Client: A lysine on an exposed strand stands out at this site, where a light-chain aspartate pairs with it and a phenylalanine lies against it. It belongs to a phage head closure protein from Lachnospiraceae, and the binder is an antibody Fv.

The target is: MDYEGALIWEETGKDADGFPQTIQHKTPAYLSETAIKRAEAYEAMRTGVELTAVFRVRLEDWEETRHINNGKPAYAEKVIIDGAEYDIVRVYKPDKSMVELTCS

The starting design is: VH: EVQLQQSGAELVRPGALVKLSCKASGFNLINYEMHWVKQRPEQGLEWIGWIHTSRGMIIYDPRFRGKASITADTSSNTAYLQLSSLTSEDAAVYYCATEREGPKNIENYWGQGTTLTVSA VL: DIQMTQSPSSLFASLGGKVTITCKASQDVGNFLAWFQHKPGKGPRLLIHYASVLQPGIPSRFSGSGSGRDYSFSISNLEPEDIATYYCLQDLVRATFGGGTKLEIK

This is the structural model for those sequences.
């Protein structure tokens, strides 16, 4: 099932008074949910990470989130679906067209 | 110069179908979210949906699913809003608009609006 | 879906004065909140995006603030050209306009 969601990344900026301010960047994307794999569940249990969902997104939509952080490529950090917020803890590229996002 | 030029006023009968157009100049619409907005007197603005052609995305407000169909023709650089099964509730001014998000700016341009009248 | 409650629905104010308009979202919209000005016979005009960032060419007497679910928009030193209807818009995933605020100046 495809959801109309968004991929989010954040940077630190400053407000008019010079105080730190988080600035979010949004990339709308279709997302489909898939099962949490047994190996991922086991590894999460070992490390104390609570997995909530795994989403699939098109590679080109994932690449739209690409930006430079400290001289290195970085990508989206969160998924938003209908107001629910998920943190991306693992990224896997099973093929040249899709990206799987393991979320907590 | 960036412009969105909308088609002229329409007078249509209840139950009919109409297709409104929004021609972009000064930019290539495939790289932008192309939005449609409805404005009725006393009802304010209602967002209908957007299309992003190069990303293959079309998103609607749920209240307009089944009523509205958004398309684009890249060869003519024109976006379209099709409204079906027209009723008096569909009589409104319809705007198209662009939006493209950049790291430090937002490009936002609006058409002049198209008035749709639905005759009894 | 995200609902936007905009208050007040109408305002009367004096030239040179200040007005404040609020919008409350049904859920956190992550500062994906914009303010538009709409005058009769013209398309809407984007004034502020990302809750507080003024668009190029918009006078500094317009301002926006807020976070989470609660957002405010203010106009100071009101001028006759500010007579308009003002709308908030959330666009986190889809988009939703607030109900609008009609500003009249005496």
């Amino acid at each position: 099932m495809d959801y109309e969601g968004a991929l989010i990344w954040e940077e630190t900026g400053k407000d008019a008074d010079g105080f730190p301010q988080t600035i979010q960047h949004k990339t709308p994307a279709y997302l489909s949910e898939t099962a949490i794999k047994r190996a991922e569940a086991y590894e999460a249990m070992r490390t104390g990470v609570e997995l909530t969902a795994v989403f699939r997104v098109r590679l080109e939509d994932w690449e739209e989130t690409r930006h430079i952080n400290n001289g290195k490529p970085a990508y989206a950090e969160k998924v938003i679906i209908d107001g629910a917020e998920y943190d991306i803890v693992r990224v896997y590229k099973p093929d040249k067209s899709m990206v799987e996002l393991t979320c907590s | 110069e960036v412009q969105l030029q909308q088609s002229g006023a329409e007078l249509v009968r209840p139950g009919a179908l109409v297709k409104l157009s929004c021609k972009a100049s000064g930019f290539n619409l495939i790289n932008y979210e192309m939005h449609w907005v409805k404005q009725r007197p006393e009802q304010g603005l209602e967002w209908i949906g957007w299309i992003h052609t190069s990303r293959g995305m079309i998103i609607y407000d749920p209240r307009f699913r089944g009523k509205a169909s958004i398309t684009a023709d890249t060869s003519s650089n024109t976006a379209y809003l099709q409204l079906s099964s027209l009723t008096s509730e569909d009589a409104a001014v319809y705007y198209c608009a662009t939006e493209r998000e950049g790291p430090k700016n937002i490009e936002n341009y609006w058409g002049q609006g198209t008035t749709l009248t639905v005759s009894a | 879906d995200i609902q936007m409650t905009q208050s007040p629905s109408s305002l009367f104010a004096s030239l040179g004065g200040k007005v404040t308009i609020t919008c409350k979202a049904s859920q956190d919209v992550g500062n994906f909140l914009a303010w538009f000005q709409h005058k009769p016979g013209k398309g809407p005009r984007l004034l502020i995006h990302y809750a507080s960032v003024l668009q190029p060419g918009i006078p500094s007497r317009f301002s926006g603030s807020g976070s989470g679910r609660d957002y405010s928009f203010s106009i100071s030193n009101l001028e006759p050209e500010d007579i308009a209807t003002y709308y908030c818009l959330q666009d986190l995933v889809r988009a939703t306009f607030g109900g609008g605020t009609k500003l009249e100046i005496k």

Consultant: That lysine is Lys26. Target residues take no prefix, while H: and L: mark the binder's heavy and light chains, numbered sequentially rather than by an antibody scheme. Every structure and binding effect here is a model's informed guess, not a measurement.

Client: H:Glu101, in CDR-H3, has no stable contact with the target. Does tryptophan in its place reduce affinity?

Consultant: Yes, predicted affinity falls sharply. The variant has no reliable placement on the target, so I can only infer that the large ring crowds the loop or its surroundings.

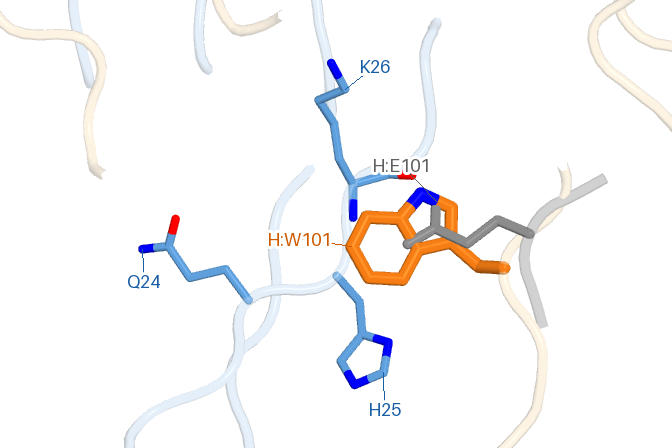
Tryptophan in place of H:Glu101 near Gln24, His25 and Lys26, with the old side chain gray, the new one orange and target residues blue. Throughout, dashed lines are the polar contacts of just the one model drawn; some don't hold up in repeat predictions, and the text doesn't count them.

Client: H:Ile58, in CDR-H2, hydrogen-bonds to Tyr30 through its backbone. Is valine there a gain or a loss?

Consultant: A large predicted loss. Valine makes no lasting contact, and across the interface L:Phe32 leaves Ile8 while L:Tyr50 stops nestling against Ile23 and Gln24. Valine offers the same backbone groups, so the shorter side chain presumably acts indirectly, by changing how the loop sits.

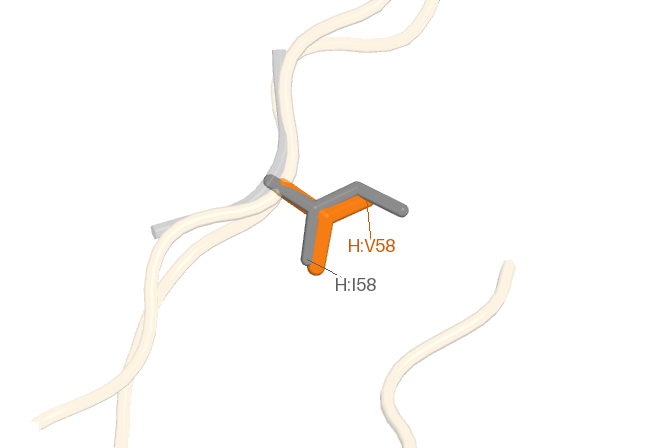
Valine in place of H:Ile58, with the earlier binder overlaid on the variant and no target residue near enough to draw.

Client: Should threonine in place of H:Ile58, that same partner of Tyr30, be avoided?

Consultant: Yes, modelled binding drops steeply. The antibody docks differently, and the threonine merely grazes Glu60. Like valine, it keeps isoleucine's branching but has less hydrocarbon bulk, which may be what supports this stretch of backbone.

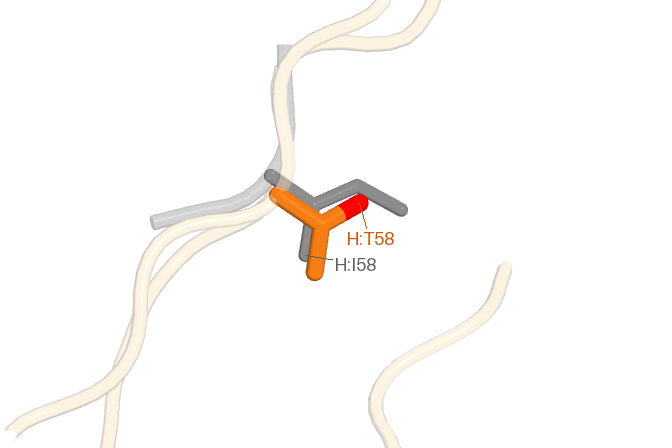
Threonine in place of H:Ile58, with the earlier binder overlaid on the variant and no target residue near enough to draw.

Client: L:Val93, in CDR-L3, rests against Glu4 and Gly5. Is serine in its place favourable?

Consultant: No, it is predicted to be unfavourable. Serine gives up those contacts and only brushes Asp82. Glycine has no side chain, so it leaves backbone exposed, and valine's methyl groups probably cover that surface better than a small hydroxyl does.

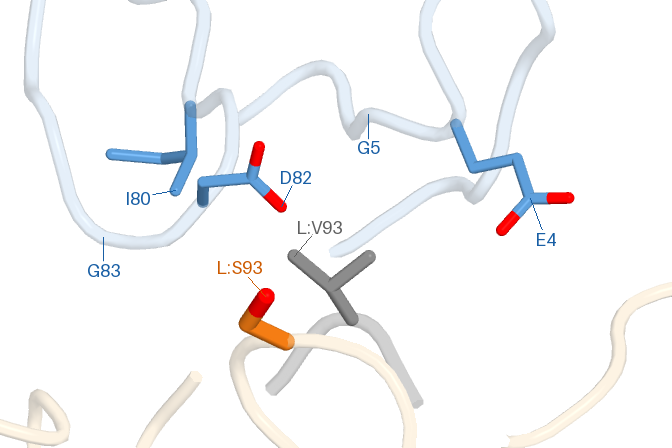
Serine in place of L:Val93, with Glu4, Gly5, Ile80, Asp82 and Gly83.

Client: L:Phe32, in CDR-L1, lies against Ile8, Gln24 and Lys26. Does tyrosine there weaken binding?

Consultant: Yes, expected affinity decreases greatly, and no dependable arrangement of the complex emerges. Tyrosine adds only a hydroxyl, which suggests that the ring's niche has little tolerance for a polar tip.

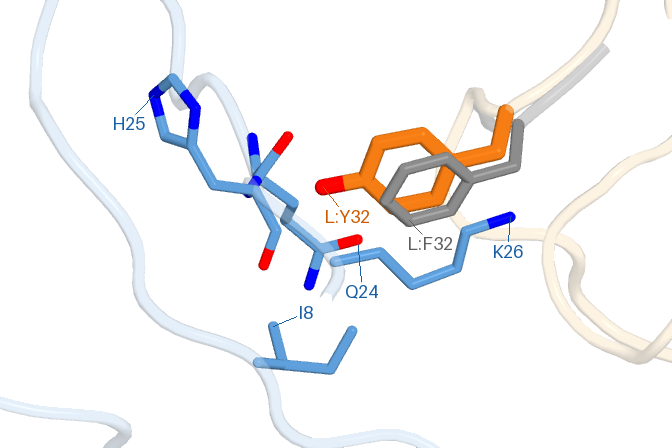
Tyrosine in place of L:Phe32, overlaid on the earlier complex, with Ile8, Gln24, His25 and Lys26.

Client: L:Arg94 forms salt bridges with Glu4 and Asp82. Would you call asparagine in its place a gain or a loss?

Consultant: A heavy loss in the prediction, with the binding position left uncertain. Asparagine is short and neutral, so it presumably lacks both the reach and the charge that this acidic patch calls for.

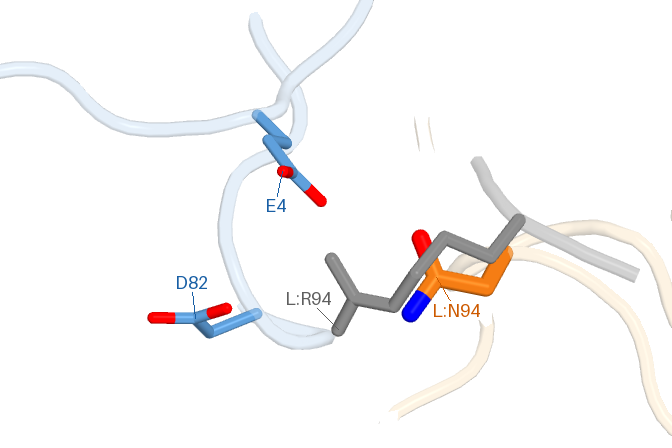
Asparagine in place of L:Arg94, with Glu4 and Asp82.

Client: Back to H:Glu101, which has no stable partner on the target. Should serine there be avoided?

Consultant: No, it boosts predicted binding, and this variant becomes the running best. Serine has no lasting target contact either, so the contacts do not explain the gain. A small, neutral residue may suit the loop better than charged glutamate or bulky tryptophan.

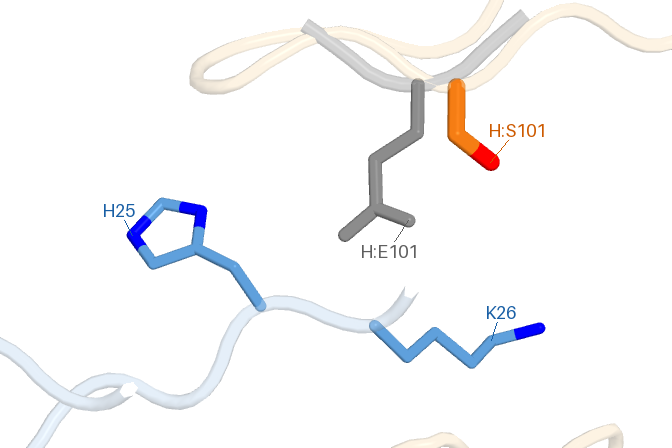
Serine in place of H:Glu101, with His25 and Lys26.

Client: With H:Ser101 carried forward, consider H:Trp50, which sits against Pro28. Is isoleucine in its place a favourable change?

Consultant: No, it is computed to be strongly unfavourable, and the model cannot place the antibody with confidence. Proline rings stack well on aromatic faces. Isoleucine is hydrophobic too, but probably cannot replace that broad, flat surface.

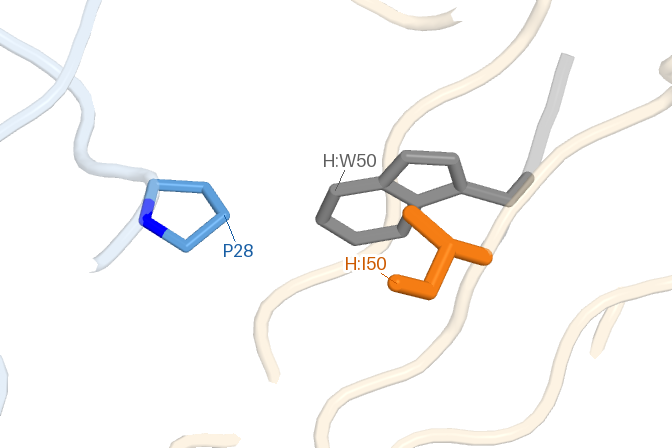
Isoleucine in place of H:Trp50, with Pro28.

Client: Does phenylalanine in place of H:Ile58, with its backbone bond to Tyr30, reduce affinity?

Consultant: Yes, affinity is predicted to decrease. Here the backbone hydrogen bond survives, so the contacts leave the loss unexplained. Taken with valine and threonine, it suggests that the loop depends on isoleucine's particular size and shape, and that bulk alone is not enough.

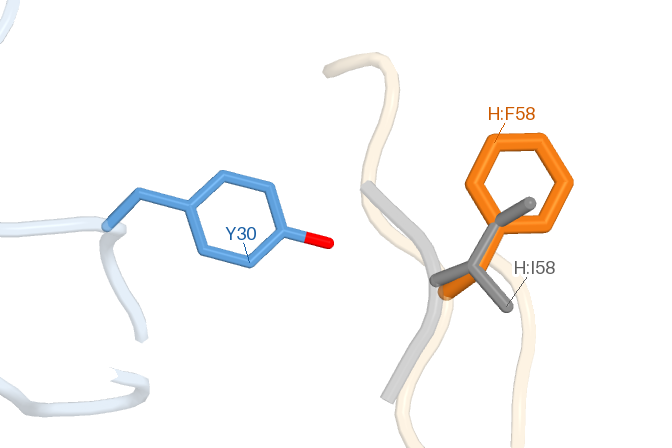
Phenylalanine in place of H:Ile58, with Tyr30.

Client: L:Gly30, in CDR-L1, only skims Gln24. Is the variant with aspartate there a gain or a loss?

Consultant: A large loss, by the prediction. The aspartate lands close to Glu85, and the negative charges probably repel. Elsewhere L:Val93 trades Glu4 and Gly5 for Asp82, and H:Ile59 picks up contact with Tyr30, which suggests that the fit shifts.

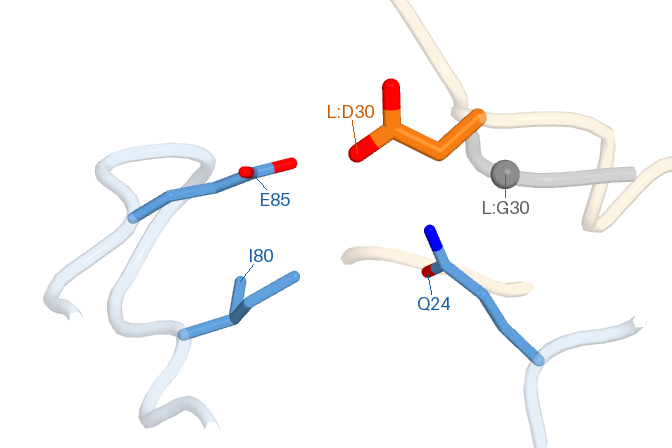
Aspartate in place of L:Gly30, with Gln24, Ile80 and Glu85.

Client: Should arginine in place of L:Gly30, with its faint touch on Gln24, be avoided?

Consultant: No, modelled binding improves, making this the running best. The arginine forms salt bridges with Glu10 and Glu85, hydrogen-bonds to Gln24 through both backbone and side chain, and lies along Gln24 and Ile80. It also comes near the positive Lys78, but the acidic partners apparently outweigh that. The contrast with aspartate points to a patch that prefers positive charge.

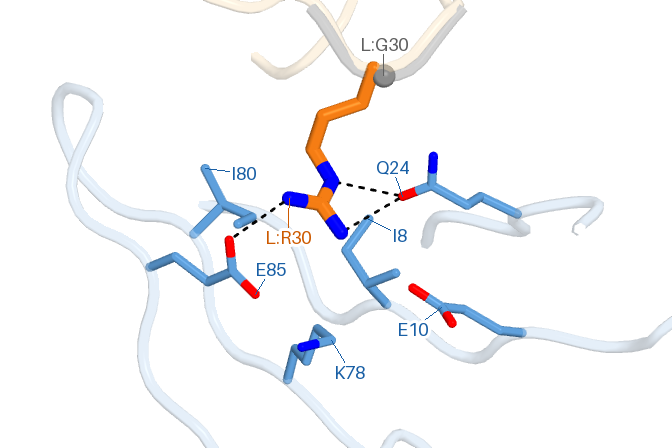
Arginine in place of L:Gly30, with Ile8, Glu10, Gln24, Lys78, Ile80 and Glu85.

Client: With H:Ser101 and L:Arg30 both in place, L:Phe32 touches Gln24, His25 and Lys26. Is tyrosine there favourable in this setting?

Consultant: No, it is again predicted to be very unfavourable. Tyrosine contacts Ile8, Gln24, Lys26 and Ile80, and hydrogen-bonds to Gln24. However, the His25 contact goes, L:Arg30 loses its backbone bond to Gln24, and L:Tyr50 leaves Ile23. Accommodating the hydroxyl seems to unsettle the neighbours, so an added hydrogen bond need not be a net gain.

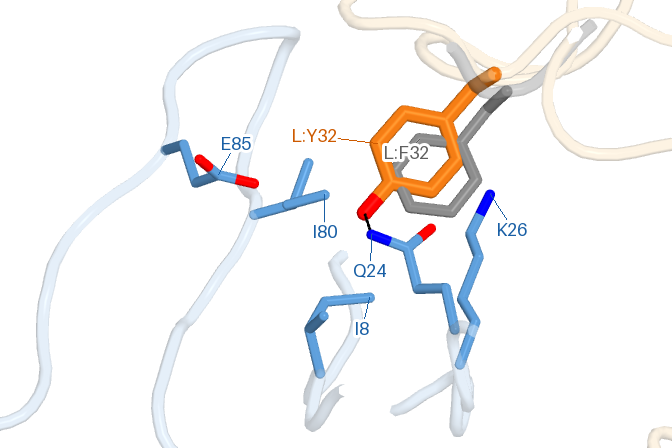
Tyrosine in place of L:Phe32, with the earlier binder overlaid on the variant, beside Ile8, Gln24, Lys26, Ile80 and Glu85.

Client: L:Tyr50, in CDR-L2, leans on Ile23 and Gln24 and hydrogen-bonds to the Gln24 backbone. Does leucine in its place lower affinity?

Consultant: No, predicted affinity holds about steady, and the running best keeps its tyrosine. Leucine only grazes Ile23 and Gln24. L:Arg30 loses its backbone bond to Gln24 but also its closeness to Lys78. These effects may offset each other, or the tyrosine may contribute less than its contacts suggest.

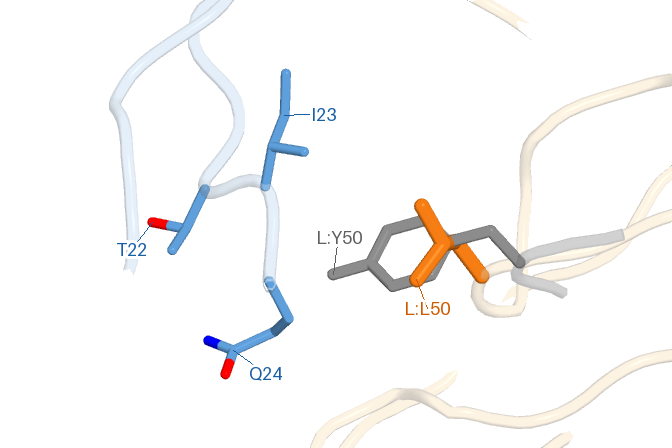
Leucine in place of L:Tyr50, with Thr22, Ile23 and Gln24.

Client: H:Met57 stretches across Pro28, Ala29 and Tyr30. Is isoleucine there a gain or a loss?

Consultant: A predicted loss. Isoleucine retains only the Tyr30 contact. Methionine's long, flexible chain can follow the strand, whereas a shorter, branched one probably cannot reach along it.

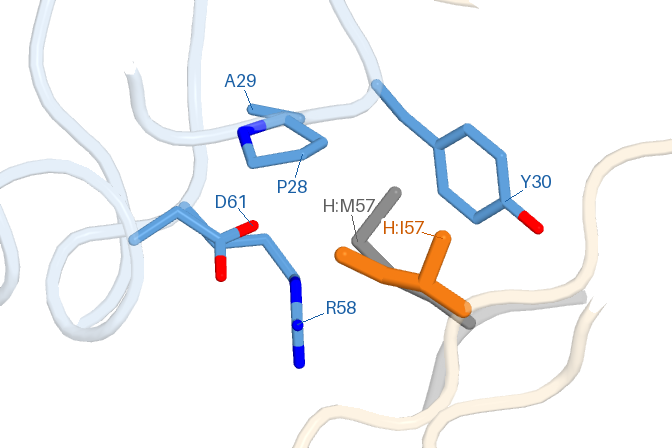
Isoleucine in place of H:Met57, with Pro28, Ala29, Tyr30, Arg58 and Asp61.

Client: L:Val53, in CDR-L2, has no persistent contact with the target. Should isoleucine in its place be avoided?

Consultant: Not necessarily; it is expected to be neutral, and the running best keeps valine. Isoleucine does not engage the target either, so the extra carbon presumably has nothing there to help or hinder.

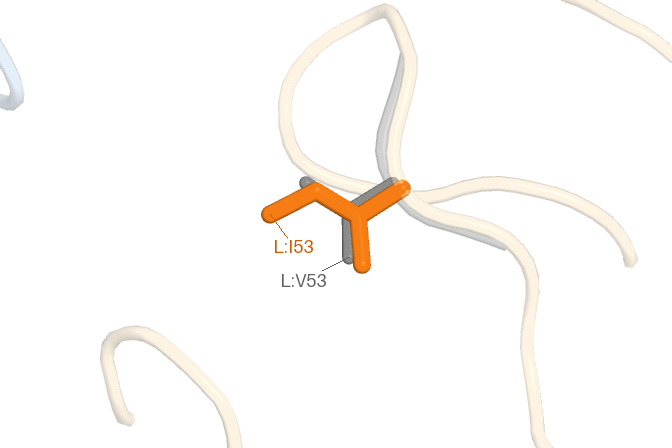
Isoleucine in place of L:Val53, with no target residue near enough to draw.

Client: Is glutamate favourable in place of L:Phe32, the ring against Gln24, His25 and Lys26?

Consultant: No, the model finds it highly unfavourable. Glutamate lies against Lys26, forms a salt bridge with it and hydrogen-bonds to Gln24. Yet the His25 contact disappears, L:Tyr50 loses Ile23 and its bond to the Gln24 backbone, and L:Arg30 moves clear of Lys78. As with tyrosine, new polar bonds apparently cannot replace the fit of a plain nonpolar ring.

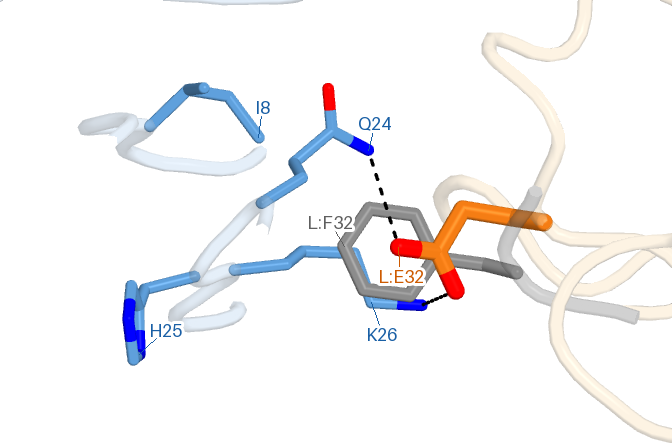
Glutamate in place of L:Phe32, with Ile8, Gln24, His25 and Lys26.

Client: L:Leu92, in CDR-L3, sits against Ile80. Does tyrosine in its place reduce affinity?

Consultant: Yes, computed affinity falls a long way. Tyrosine keeps the Ile80 contact and hydrogen-bonds to Glu85, while L:Val93 gains contact with Asp82. But L:Arg30 loses its salt bridge to Glu10 and its hydrogen bonds to Gln24. The larger ring likely intrudes on the space the arginine uses.

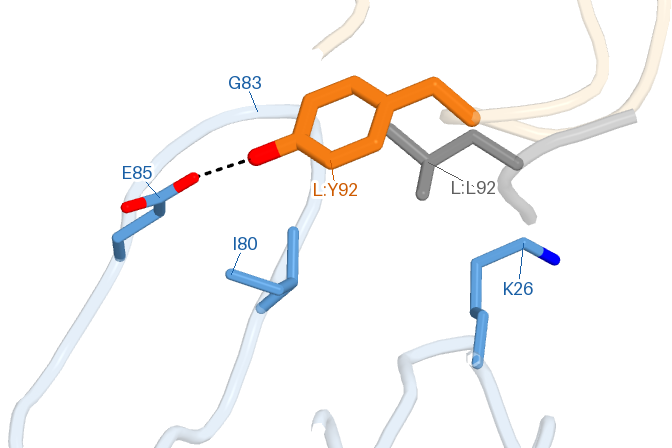
Tyrosine in place of L:Leu92, with Lys26, Ile80, Gly83 and Glu85.

Client: Which design comes out best overall?

Consultant: The one with serine in place of H:Glu101 and arginine in place of L:Gly30. It is predicted to bind far better than the start, and its interface is modelled with confidence.

Its sequence is: VH: EVQLQQSGAELVRPGALVKLSCKASGFNLINYEMHWVKQRPEQGLEWIGWIHTSRGMIIYDPRFRGKASITADTSSNTAYLQLSSLTSEDAAVYYCATERSGPKNIENYWGQGTTLTVSA VL: DIQMTQSPSSLFASLGGKVTITCKASQDVRNFLAWFQHKPGKGPRLLIHYASVLQPGIPSRFSGSGSGRDYSFSISNLEPEDIATYYCLQDLVRATFGGGTKLEIK

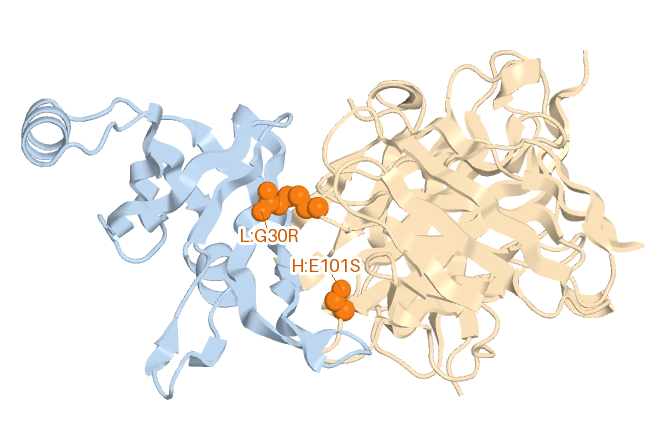
The whole final complex, with the target pale blue, the binder pale orange and the side chains that differ from the start as orange spheres.

Client: So what does this target want from a binder?

Consultant: The predictions favor long, positive side chains facing its acidic patches: L:Arg30 at Glu10 and Glu85, and L:Arg94 at Glu4. H:Arg65 also pairs with Glu4, H:Arg55 with Asp61, and the backbone of L:Asp91 bonds to Lys26, though no variant tests those positions.

Between the charges, they favor closely fitted nonpolar groups: the ring of L:Phe32 against Gln24, His25 and Lys26, the broad face of H:Trp50 on Pro28, and flexible H:Met57 along Pro28 to Tyr30. L:Leu92 suits Ile80, L:Val93 suits Glu4 and Gly5, and H:Ile58 is preferred where the backbone meets Tyr30. Small, neutral serine does best among the residues tried at H:101, while L:50 tolerates leucine and L:53 isoleucine.

The predictions argue against negative charge at L:30, polar groups at L:32, large rings at H:101 or L:92, and shorter side chains at H:57, H:58, L:93 or L:94. They also warn against buying a new hydrogen bond or salt bridge at the cost of a neighbour's contacts.